The starting design is a 116-residue nanobody, modelled against a cAMP-binding protein from Rhodobacterales, where it sits mainly on a set of strands. The structures and binding changes described here are what a computational model predicts, and none has been observed in an experiment.

Target sequence: MAVFFNFKAGQTIYKASTMPDGAYIVHSGEVDLVSPGHMHLTTLHAGEIFGEIGQLLDERRTVNAIARTDCILTHVSSAVLTQKMEKVDPAIKGIIRALATRLTEANSTNEKIWSELQMYKSLT

Starting nanobody: QVQLVESGGGLVRTGGSLRLSCAASGSILSLNLVKWYRQAPGLQREWIATILPDGTTGYASSVEGRFTGSRENEETVYLYLNNLEPEDTAVYYCEVYDALTRKSYWGQGTQVTVSS

Structure prediction before any mutation:
Amino acid sequence: MAVFFNFKAGQTIYKASTMPDGAYIVHSGEVDLVSPGHMHLTTLHAGEIFGEIGQLLDERRTVNAIARTDCILTHVSSAVLTQKMEKVDPAIKGIIRALATRLTEANSTNEKIWSELQMYKSLT
Amino acid sequence: QVQLVESGGGLVRTGGSLRLSCAASGSILSLNLVKWYRQAPGLQREWIATILPDGTTGYASSVEGRFTGSRENEETVYLYLNNLEPEDTAVYYCEVYDALTRKSYWGQGTQVTVSS
């Protein structure tokens, strides 16, 4: 049985650098992922999972997750994610970890560029 | 092009049961979260059930314990309607949001009519 969590528009679901307790799936509504420096990264819709990277890499949350609209989420606990990953082919686990790492690096690079643009815009 | 087809509706008496089907070719149903809604005449569309890709289900309080969602195969999802009441009379829809294309797809609906 799925457990549903309600969030109001503008409410923080979790912050970057906090310890993960699993991942979330959007049931309804929209969720913004936002970099630690507050750059918008993407908007997630129903059926999309998020918060999985920190959990899969055994690391802290890499981004902020904020309800863009009123939304309902379902939570996938760390125990459930571990159990599901135990069934995955080791080569596929390696691919998943590589892709998660590259996405984290891409987000960091984008934020550095974005921050430089914000500083340049403030001088003009 | 994605087409969802609901079927299995009909006329039943109070206390009766029906099995609704939602079908689509390919993997769109198996890869994505599938939702069931209903809309009675003159009312807003109401969410009633959700089926996750792994088969985990969730229900609105109005139908919990009476309705059961399940996945039959990659191309078919069911909603079992049990212990039906006249207030369950509505057009029932399935919906899938395809995360790859970021588009919602709806079926045409199937009519359920519950008589006393």
């Amino acid at each position: 049985m799925a457990v549903f969590f309600n969030f109001k528009a503008g409410q923080t679901i979790y912050k970057a650098s906090t310890m993960p307790d699993g991942a979330y799936i959007v049931h309804s509504g929209e969720v913004d992922l936002v970099s630690p420096g507050h750059m918008h990264l993407t908007t997630l819709h129903a059926g999309e999972i998020f918060g999985e990277i920190g959990q899969l890499l055994d690391e802290r949350r890499t981004v902020n997750a904020i309800a863009r609209t009123d939304c309902i989420l379902t939570h996938v606990s760390s125990a459930v994610l571990t159990q599901k990953m135990e069934k995955v082919d080791p080569a596929i686990k390696g691919i998943i970890r590589a892709l998660a790492t590259r996405l984290t690096e891409a987000n960091s690079t984008n934020e550095k560029i974005w921050s430089e643009l914000q500083m340049y815009k403030s001088l003009t | 092009q994605v087409q969802l087809v609901e079927s299995g509706g009909g006329l039943v008496r109070t206390g009766g049961s029906l099995r609704l089907s939602c079908a689509a070719s390919g993997s769109i149903l198996s890869l994505n979260l599938v939702k069931w809604y209903r809309q009675a005449p003159g009312l807003q569309r109401e969410w009633i059930a959700t089926i996750l890709p792994d088969g985990t289900t969730g229900y609105a309080s109005s139908v919990e314990g009476r309705f059961t969602g399940s996945r039959e195969n990659e191309e078919t999802v069911y909603l079992y309607l049990n212990n039906l009441e006249p207030e369950d009379t509505a057009v029932y829809y399935c919906e899938v949001y395809d995360a790859l294309t970021r588009k919602s797809y709806w079926g045409q609906g199937t009519q359920v009519t519950v008589s006393s």

Residues are numbered sequentially along each chain, not by an antibody scheme. The target's His27 is surrounded by nanobody side chains: Lys35 of CDR1 hydrogen-bonds to its backbone, Thr50 of CDR2 also hydrogen-bonds to it, and framework Trp47 lies against both it and the target's Phe4. Nearby, Leu33 of CDR1 touches the target's Gly47.

In CDR2, Leu52 rests on the target's Thr74, Asp54 forms a salt bridge with Lys84 on a target helix, and Thr56 and Thr57 meet the target's opening residues, Met1 and Ala2. In CDR3, Tyr97 lies against the target's His45 and Ala46, hydrogen-bonding to the former, and Ala99 touches the target's Glu48. Arg102 forms a salt bridge with that glutamate and hydrogen-bonds to the target's Thr42 and the backbone of Thr43.

Each mutant carries one swap in the nanobody and is compared with the reference, the best design so far. At first, that is the starting design.

Is the Gly58Arg mutant predicted to be worse at binding than the reference? Yes, far worse. Gly58, in CDR2, only grazes the target's Ala2 and Phe4, and with arginine there the model finds no reliable placement for the nanobody. Glycine has no side chain, so its light contact may reflect a close approach of the backbone, with no room for a long, charged group.

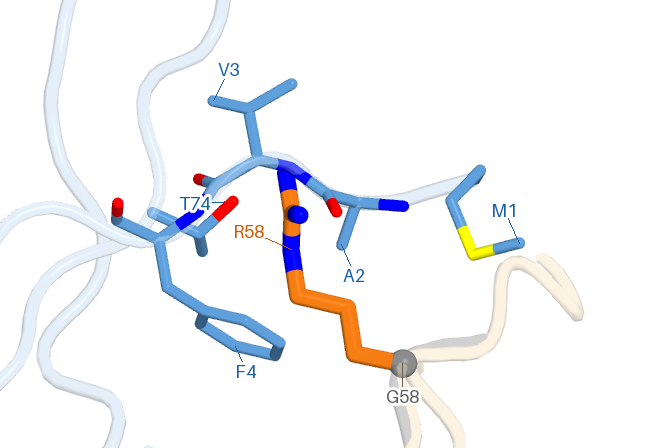
Gly58Arg laid onto the reference pose near the target's Ala2 and Phe4, with the old residue in gray, the new in orange and target residues in blue. Dashes in these pictures mark polar contacts in a single prediction; only those that persist from model to model count as bonds in the text.

If Gly58Lys were the only difference from the reference, would predicted binding remain the same? No, it would fall sharply. Lysine is slimmer than arginine, yet glycine's light touch on the target's Ala2 and Phe4 again gives way to an uncertain pose. Both replacements are long and positive, so these mutants cannot separate size from charge.

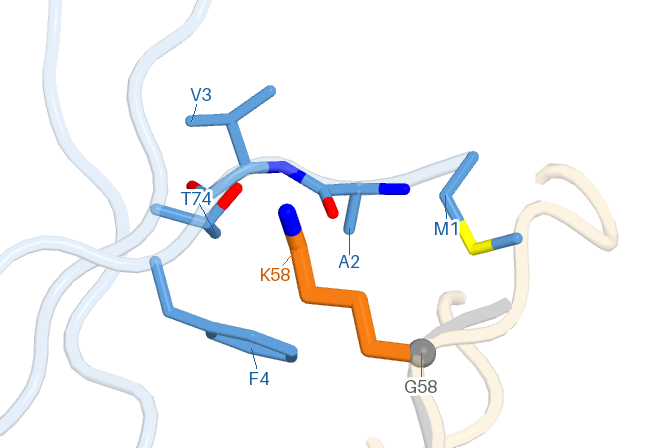
Gly58Lys laid onto the reference pose beside the target's Ala2, Val3 and Phe4.

Is Lys35Leu bad news for predicted binding? Yes, very bad news. The nanobody's Lys35 lies along the target's His27 and hydrogen-bonds to its backbone, whereas the leucine mutant has no dependable pose. Leucine offers a hydrophobic surface but no side-chain donor, which suggests that such a surface alone is not enough here.

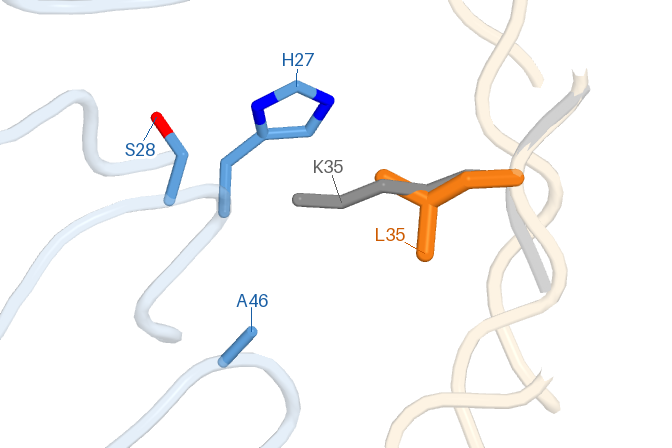
Lys35Leu laid onto the reference pose near the target's His27, Ser28 and Ala46.

Does the model expect Lys35Asn to bind worse than the reference? Yes, by a wide margin, and it cannot place this mutant with confidence. Asparagine can donate a hydrogen bond, but it is uncharged and much shorter than lysine. Reaching the backbone of the target's His27 plausibly takes a long chain with an amine at its tip.

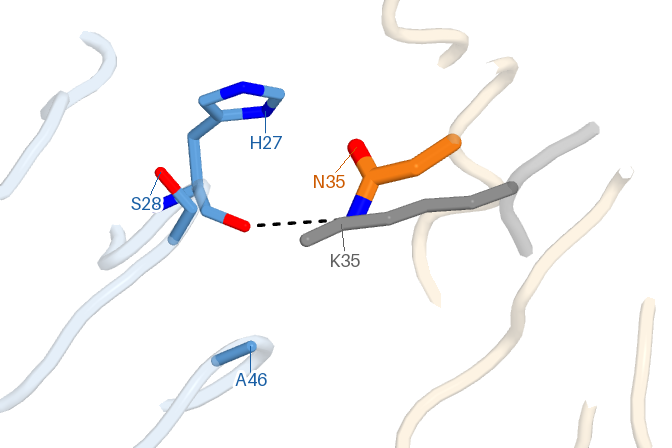
Lys35Asn with the target's His27, Ser28 and Ala46.

With Thr56His as the only change, would predicted binding hold steady? No, it would decrease. Thr56 fits against the target's Met1 and Ala2, while histidine keeps only Met1. Farther away, the nanobody's Asp54 loses its salt bridge to Lys84, its Ala99 leaves Glu48, and its Arg102 loses the hydrogen bond to the Thr43 backbone, although its Tyr97 gains contact with Gly47. Such scattered changes suggest that the larger ring shifts the whole nanobody.

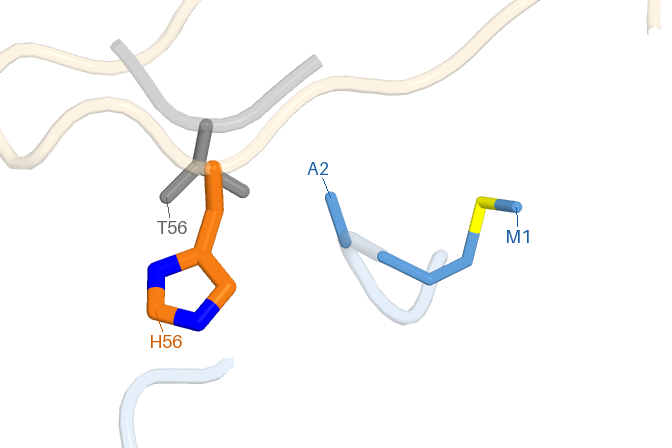
Thr56His beside the target's Met1 and Ala2.

Might Leu52Phe be bad news for binding in the model? No, it is good news. Leucine at this CDR2 position touches only the target's Thr74, while phenylalanine keeps that contact and also reaches Ala2 and Ile25. The broad ring appears to cover a largely nonpolar patch that leucine leaves partly unused. Leu52Phe is carried forward, and this mutant becomes the reference.

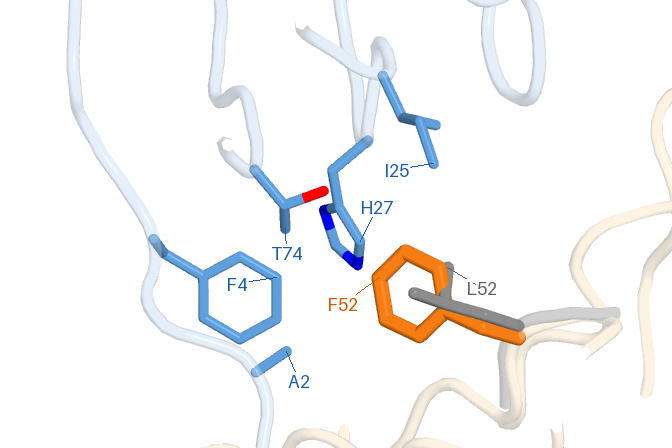
Leu52Phe among the target's Ala2, Phe4, Ile25, His27 and Thr74.

Is the Lys35Phe mutant a worse predicted binder than the reference? Yes, much worse. Lysine's contact and backbone hydrogen bond with the target's His27 give way to a complex the model cannot settle. A phenyl ring could in principle stack on histidine, but it cannot donate that bond. Together with leucine and asparagine, it points to a need for both reach and a polar tip.

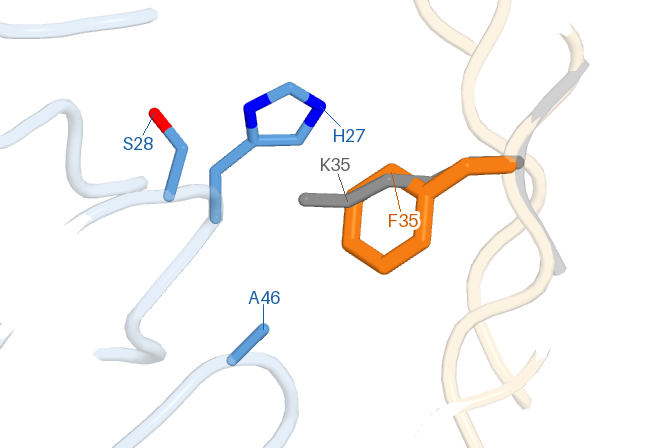
Lys35Phe laid onto the reference pose near the target's His27, Ser28 and Ala46.

If Thr56Ser alone set a mutant apart from the reference, would computed binding stay the same? No, it would drop. Serine keeps threonine's hydroxyl but lacks its methyl group, and it holds no lasting contact with the target. The methyl probably supplies the fit against the target's Met1 and Ala2, a fit that the larger histidine only partly reproduces.

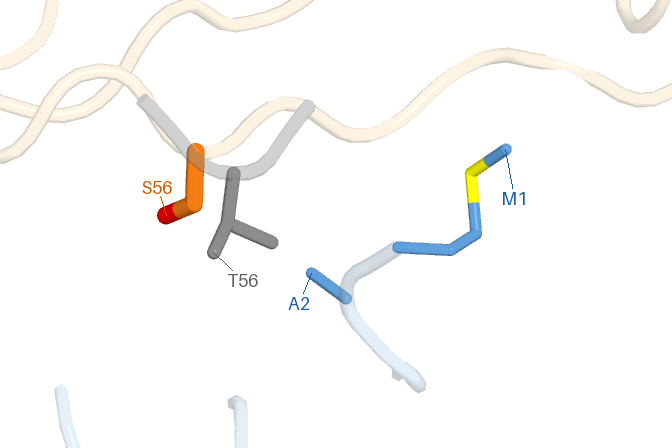
Thr56Ser next to the target's Met1 and Ala2.

Does Thr57Lys spell trouble for predicted binding? No, it is neither good nor bad. This CDR2 residue hydrogen-bonds to the target's Ala2 backbone to backbone, and lysine makes the same bond, since the side chain takes no part in it. The nanobody's Leu33 gains contact with the target's His27, to no evident benefit. The reference keeps Thr57.

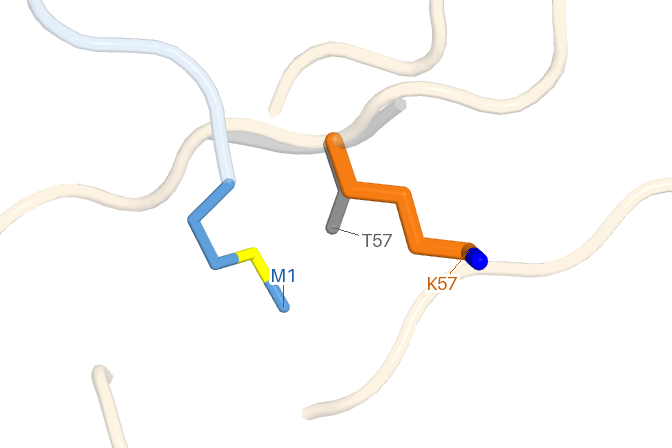
Thr57Lys near the target's Met1.

Is the Tyr97Asn mutant expected to bind worse than the reference? No, it is predicted to bind better. In the current reference, Tyr97 lies against the target's His45 and Ala46, without the hydrogen bond it has in the starting design. Asparagine touches only Ala46, while the nanobody's Arg102 gains close contact with the target's Glu48. A smaller, neutral side chain may let CDR3 settle more comfortably, though the contacts alone do not establish this. Tyr97Asn joins Leu52Phe in the new reference.

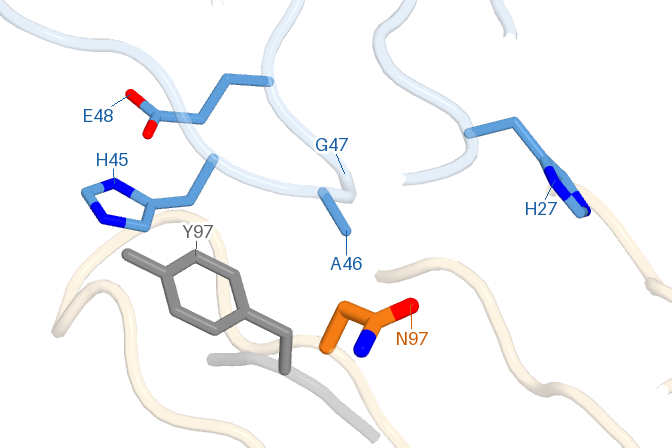
Tyr97Asn with the target's His45, Ala46, Gly47 and Glu48.

Would predicted binding remain the same if Thr57Leu were the only difference? Yes, about the same. The backbone hydrogen bond with the target's Ala2 survives once more. Polar threonine, charged lysine and hydrophobic leucine all fare alike, suggesting that this position contributes through its main chain. The swap is not kept.

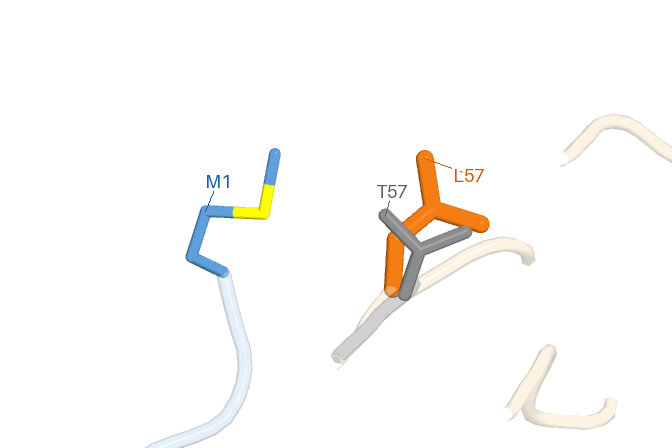
Thr57Leu near the target's Met1.

Is Gly58Trp unwelcome news for modelled binding? Yes, severely so. Glycine now brushes the target's Met1 as well as Ala2 and Phe4, and the tryptophan mutant cannot be positioned with any certainty. Tryptophan is neutral, so positive charge cannot be the common explanation at this position. Lack of room fits all three replacements, as would a backbone shape that favors glycine.

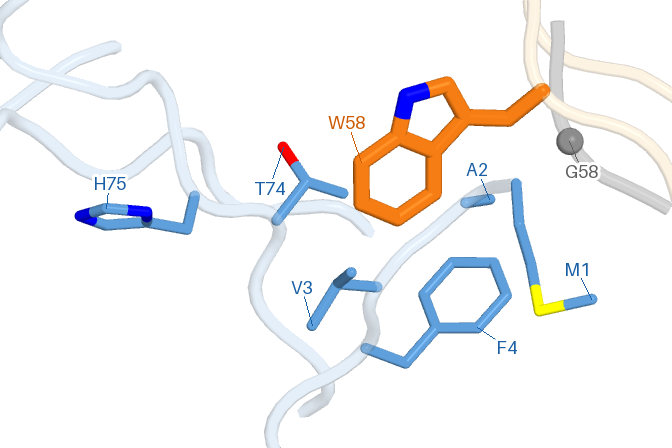
Gly58Trp with the target's Met1, Ala2, Phe4, Thr74 and His75.

Is the Thr56Tyr mutant worse than the reference in predicted binding? Yes, far worse. Threonine nestles against the target's Met1 and Ala2, but tyrosine leaves the pose in doubt. The site seems closely sized: serine is too small to hold the contact, histidine is large enough to disturb it, and tyrosine is larger still.

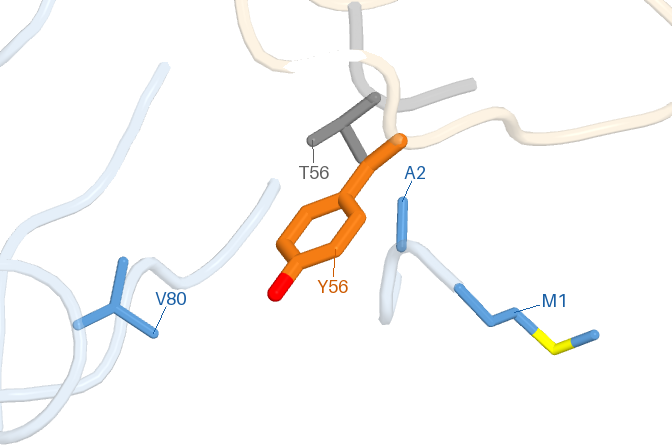
Thr56Tyr near the target's Met1, Ala2 and Val80.

If the reference differed only by Leu33Phe, would computed binding be unchanged? No, it would decrease. Leu33 by now touches the target's Ile25 and Gly47, and phenylalanine adds His27. However, the nanobody's Phe52 trades Ile25 for the target's Phe4, and its Arg102 loses contact with His45, while its Ala99 picks up Gly47. The two rings may compete for the space around Ile25, so that a local gain unsettles a better arrangement.

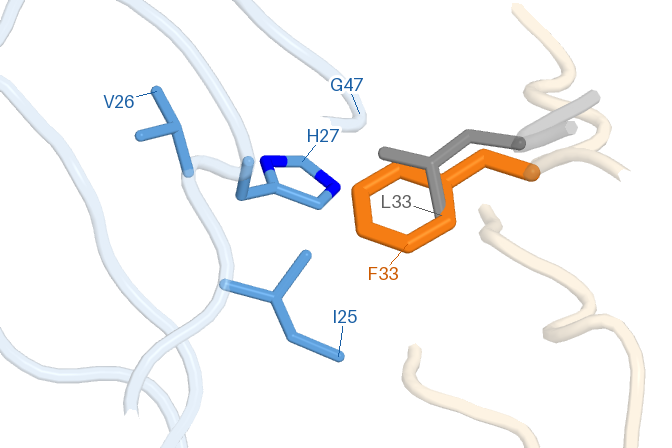
Leu33Phe beside the target's Ile25, Val26, His27 and Gly47.

May we ask whether Asn97Glu is bad news for predicted binding? It is, and the loss is large. Asparagine rests on the target's Ala46, whereas glutamate yields no trustworthy pose. Size alone is an unlikely cause, since the bulkier tyrosine keeps a defined interface. More plausibly, a negative charge is costly to bury here, not far from the target's own Glu48.

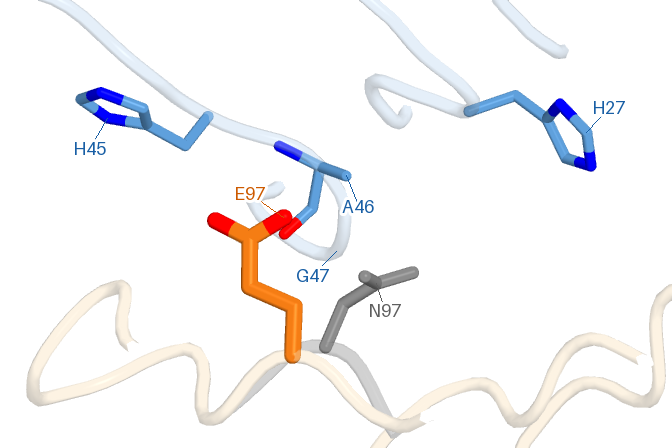
Asn97Glu laid onto the reference pose near the target's His45, Ala46 and Gly47.

Does the Tyr59His mutant bind worse than the reference in the model? No, they are comparable. Tyr59, in CDR2, leans on the target's Met1, and histidine makes no persistent contact. That touch on the end of the target chain therefore seems dispensable. The reference retains Tyr59.

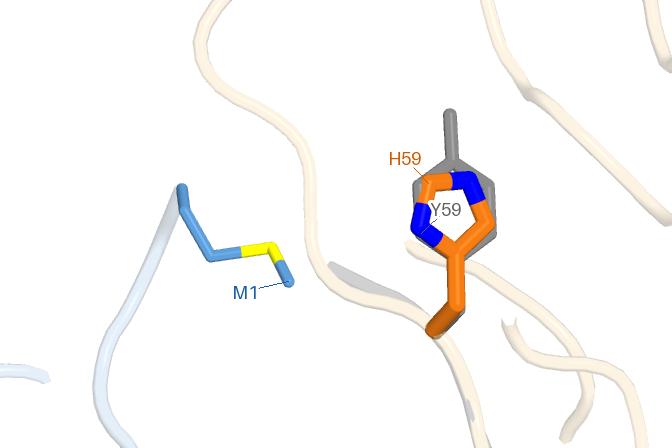
Tyr59His near the target's Met1.

With Ala99Ser as the sole difference, would predicted binding stay where it is? No, it would fall steeply. Ala99 sits against the target's Glu48, while serine keeps no stable contact with the target. The added hydroxyl may favor water or alter the shape of CDR3, but the loss of so small a contact does not by itself explain so large an effect.

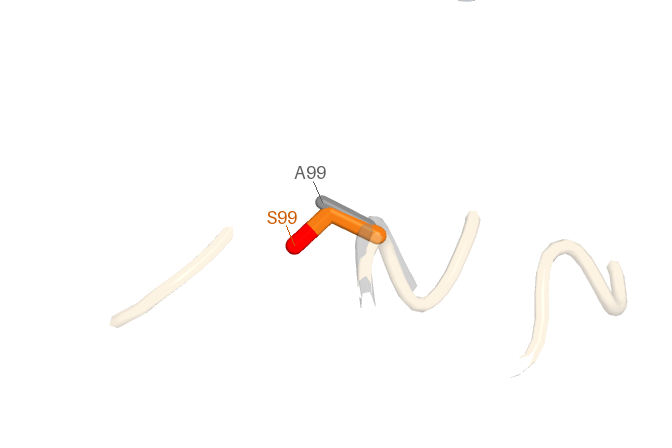
Ala99Ser with the reference nanobody laid onto the mutant's pose, and no target residue close enough to be drawn.

The best design overall is Leu52Phe/Tyr97Asn. It is predicted to bind far better than the starting nanobody, and its interface is modelled with confidence.

Final nanobody: QVQLVESGGGLVRTGGSLRLSCAASGSILSLNLVKWYRQAPGLQREWIATIFPDGTTGYASSVEGRFTGSRENEETVYLYLNNLEPEDTAVYYCEVNDALTRKSYWGQGTQVTVSS

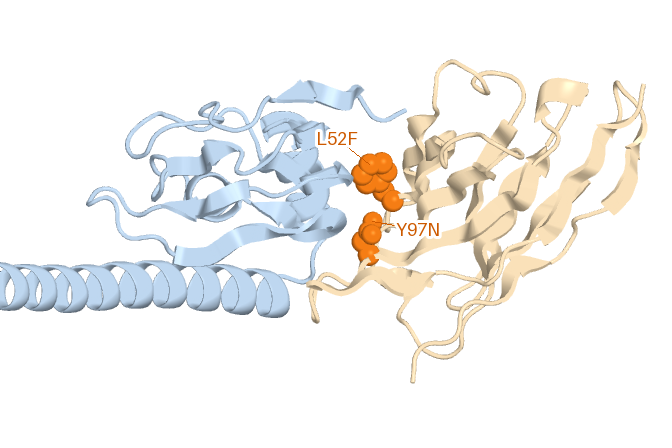
The whole final complex, with the target in pale blue, the nanobody in pale orange and the side chains from Leu52Phe/Tyr97Asn as orange spheres.

For this target, the predictions favor a long hydrogen-bond donor, lysine, at nanobody position 35 to reach the backbone of the target's His27. They favor phenylalanine at 52 across the target's Ala2, Ile25 and Thr74, with leucine beside it at 33. Position 56 does best with compact, branched threonine, 58 with glycine, 97 with small, neutral asparagine and 99 with alanine. The nanobody's Trp47 and Thr50 around His27, and its salt bridges from Asp54 to Lys84 and from Arg102 to Glu48, are also part of the final interface, though no swap tests them directly.

Position 57 tolerates varied side chains while its backbone bond holds, and 59 accepts histidine. The predictions argue against bulk at 58, rings at 33 or 56, serine at 56 or 99, a negative charge at 97, and shorter or nonpolar replacements for Lys35.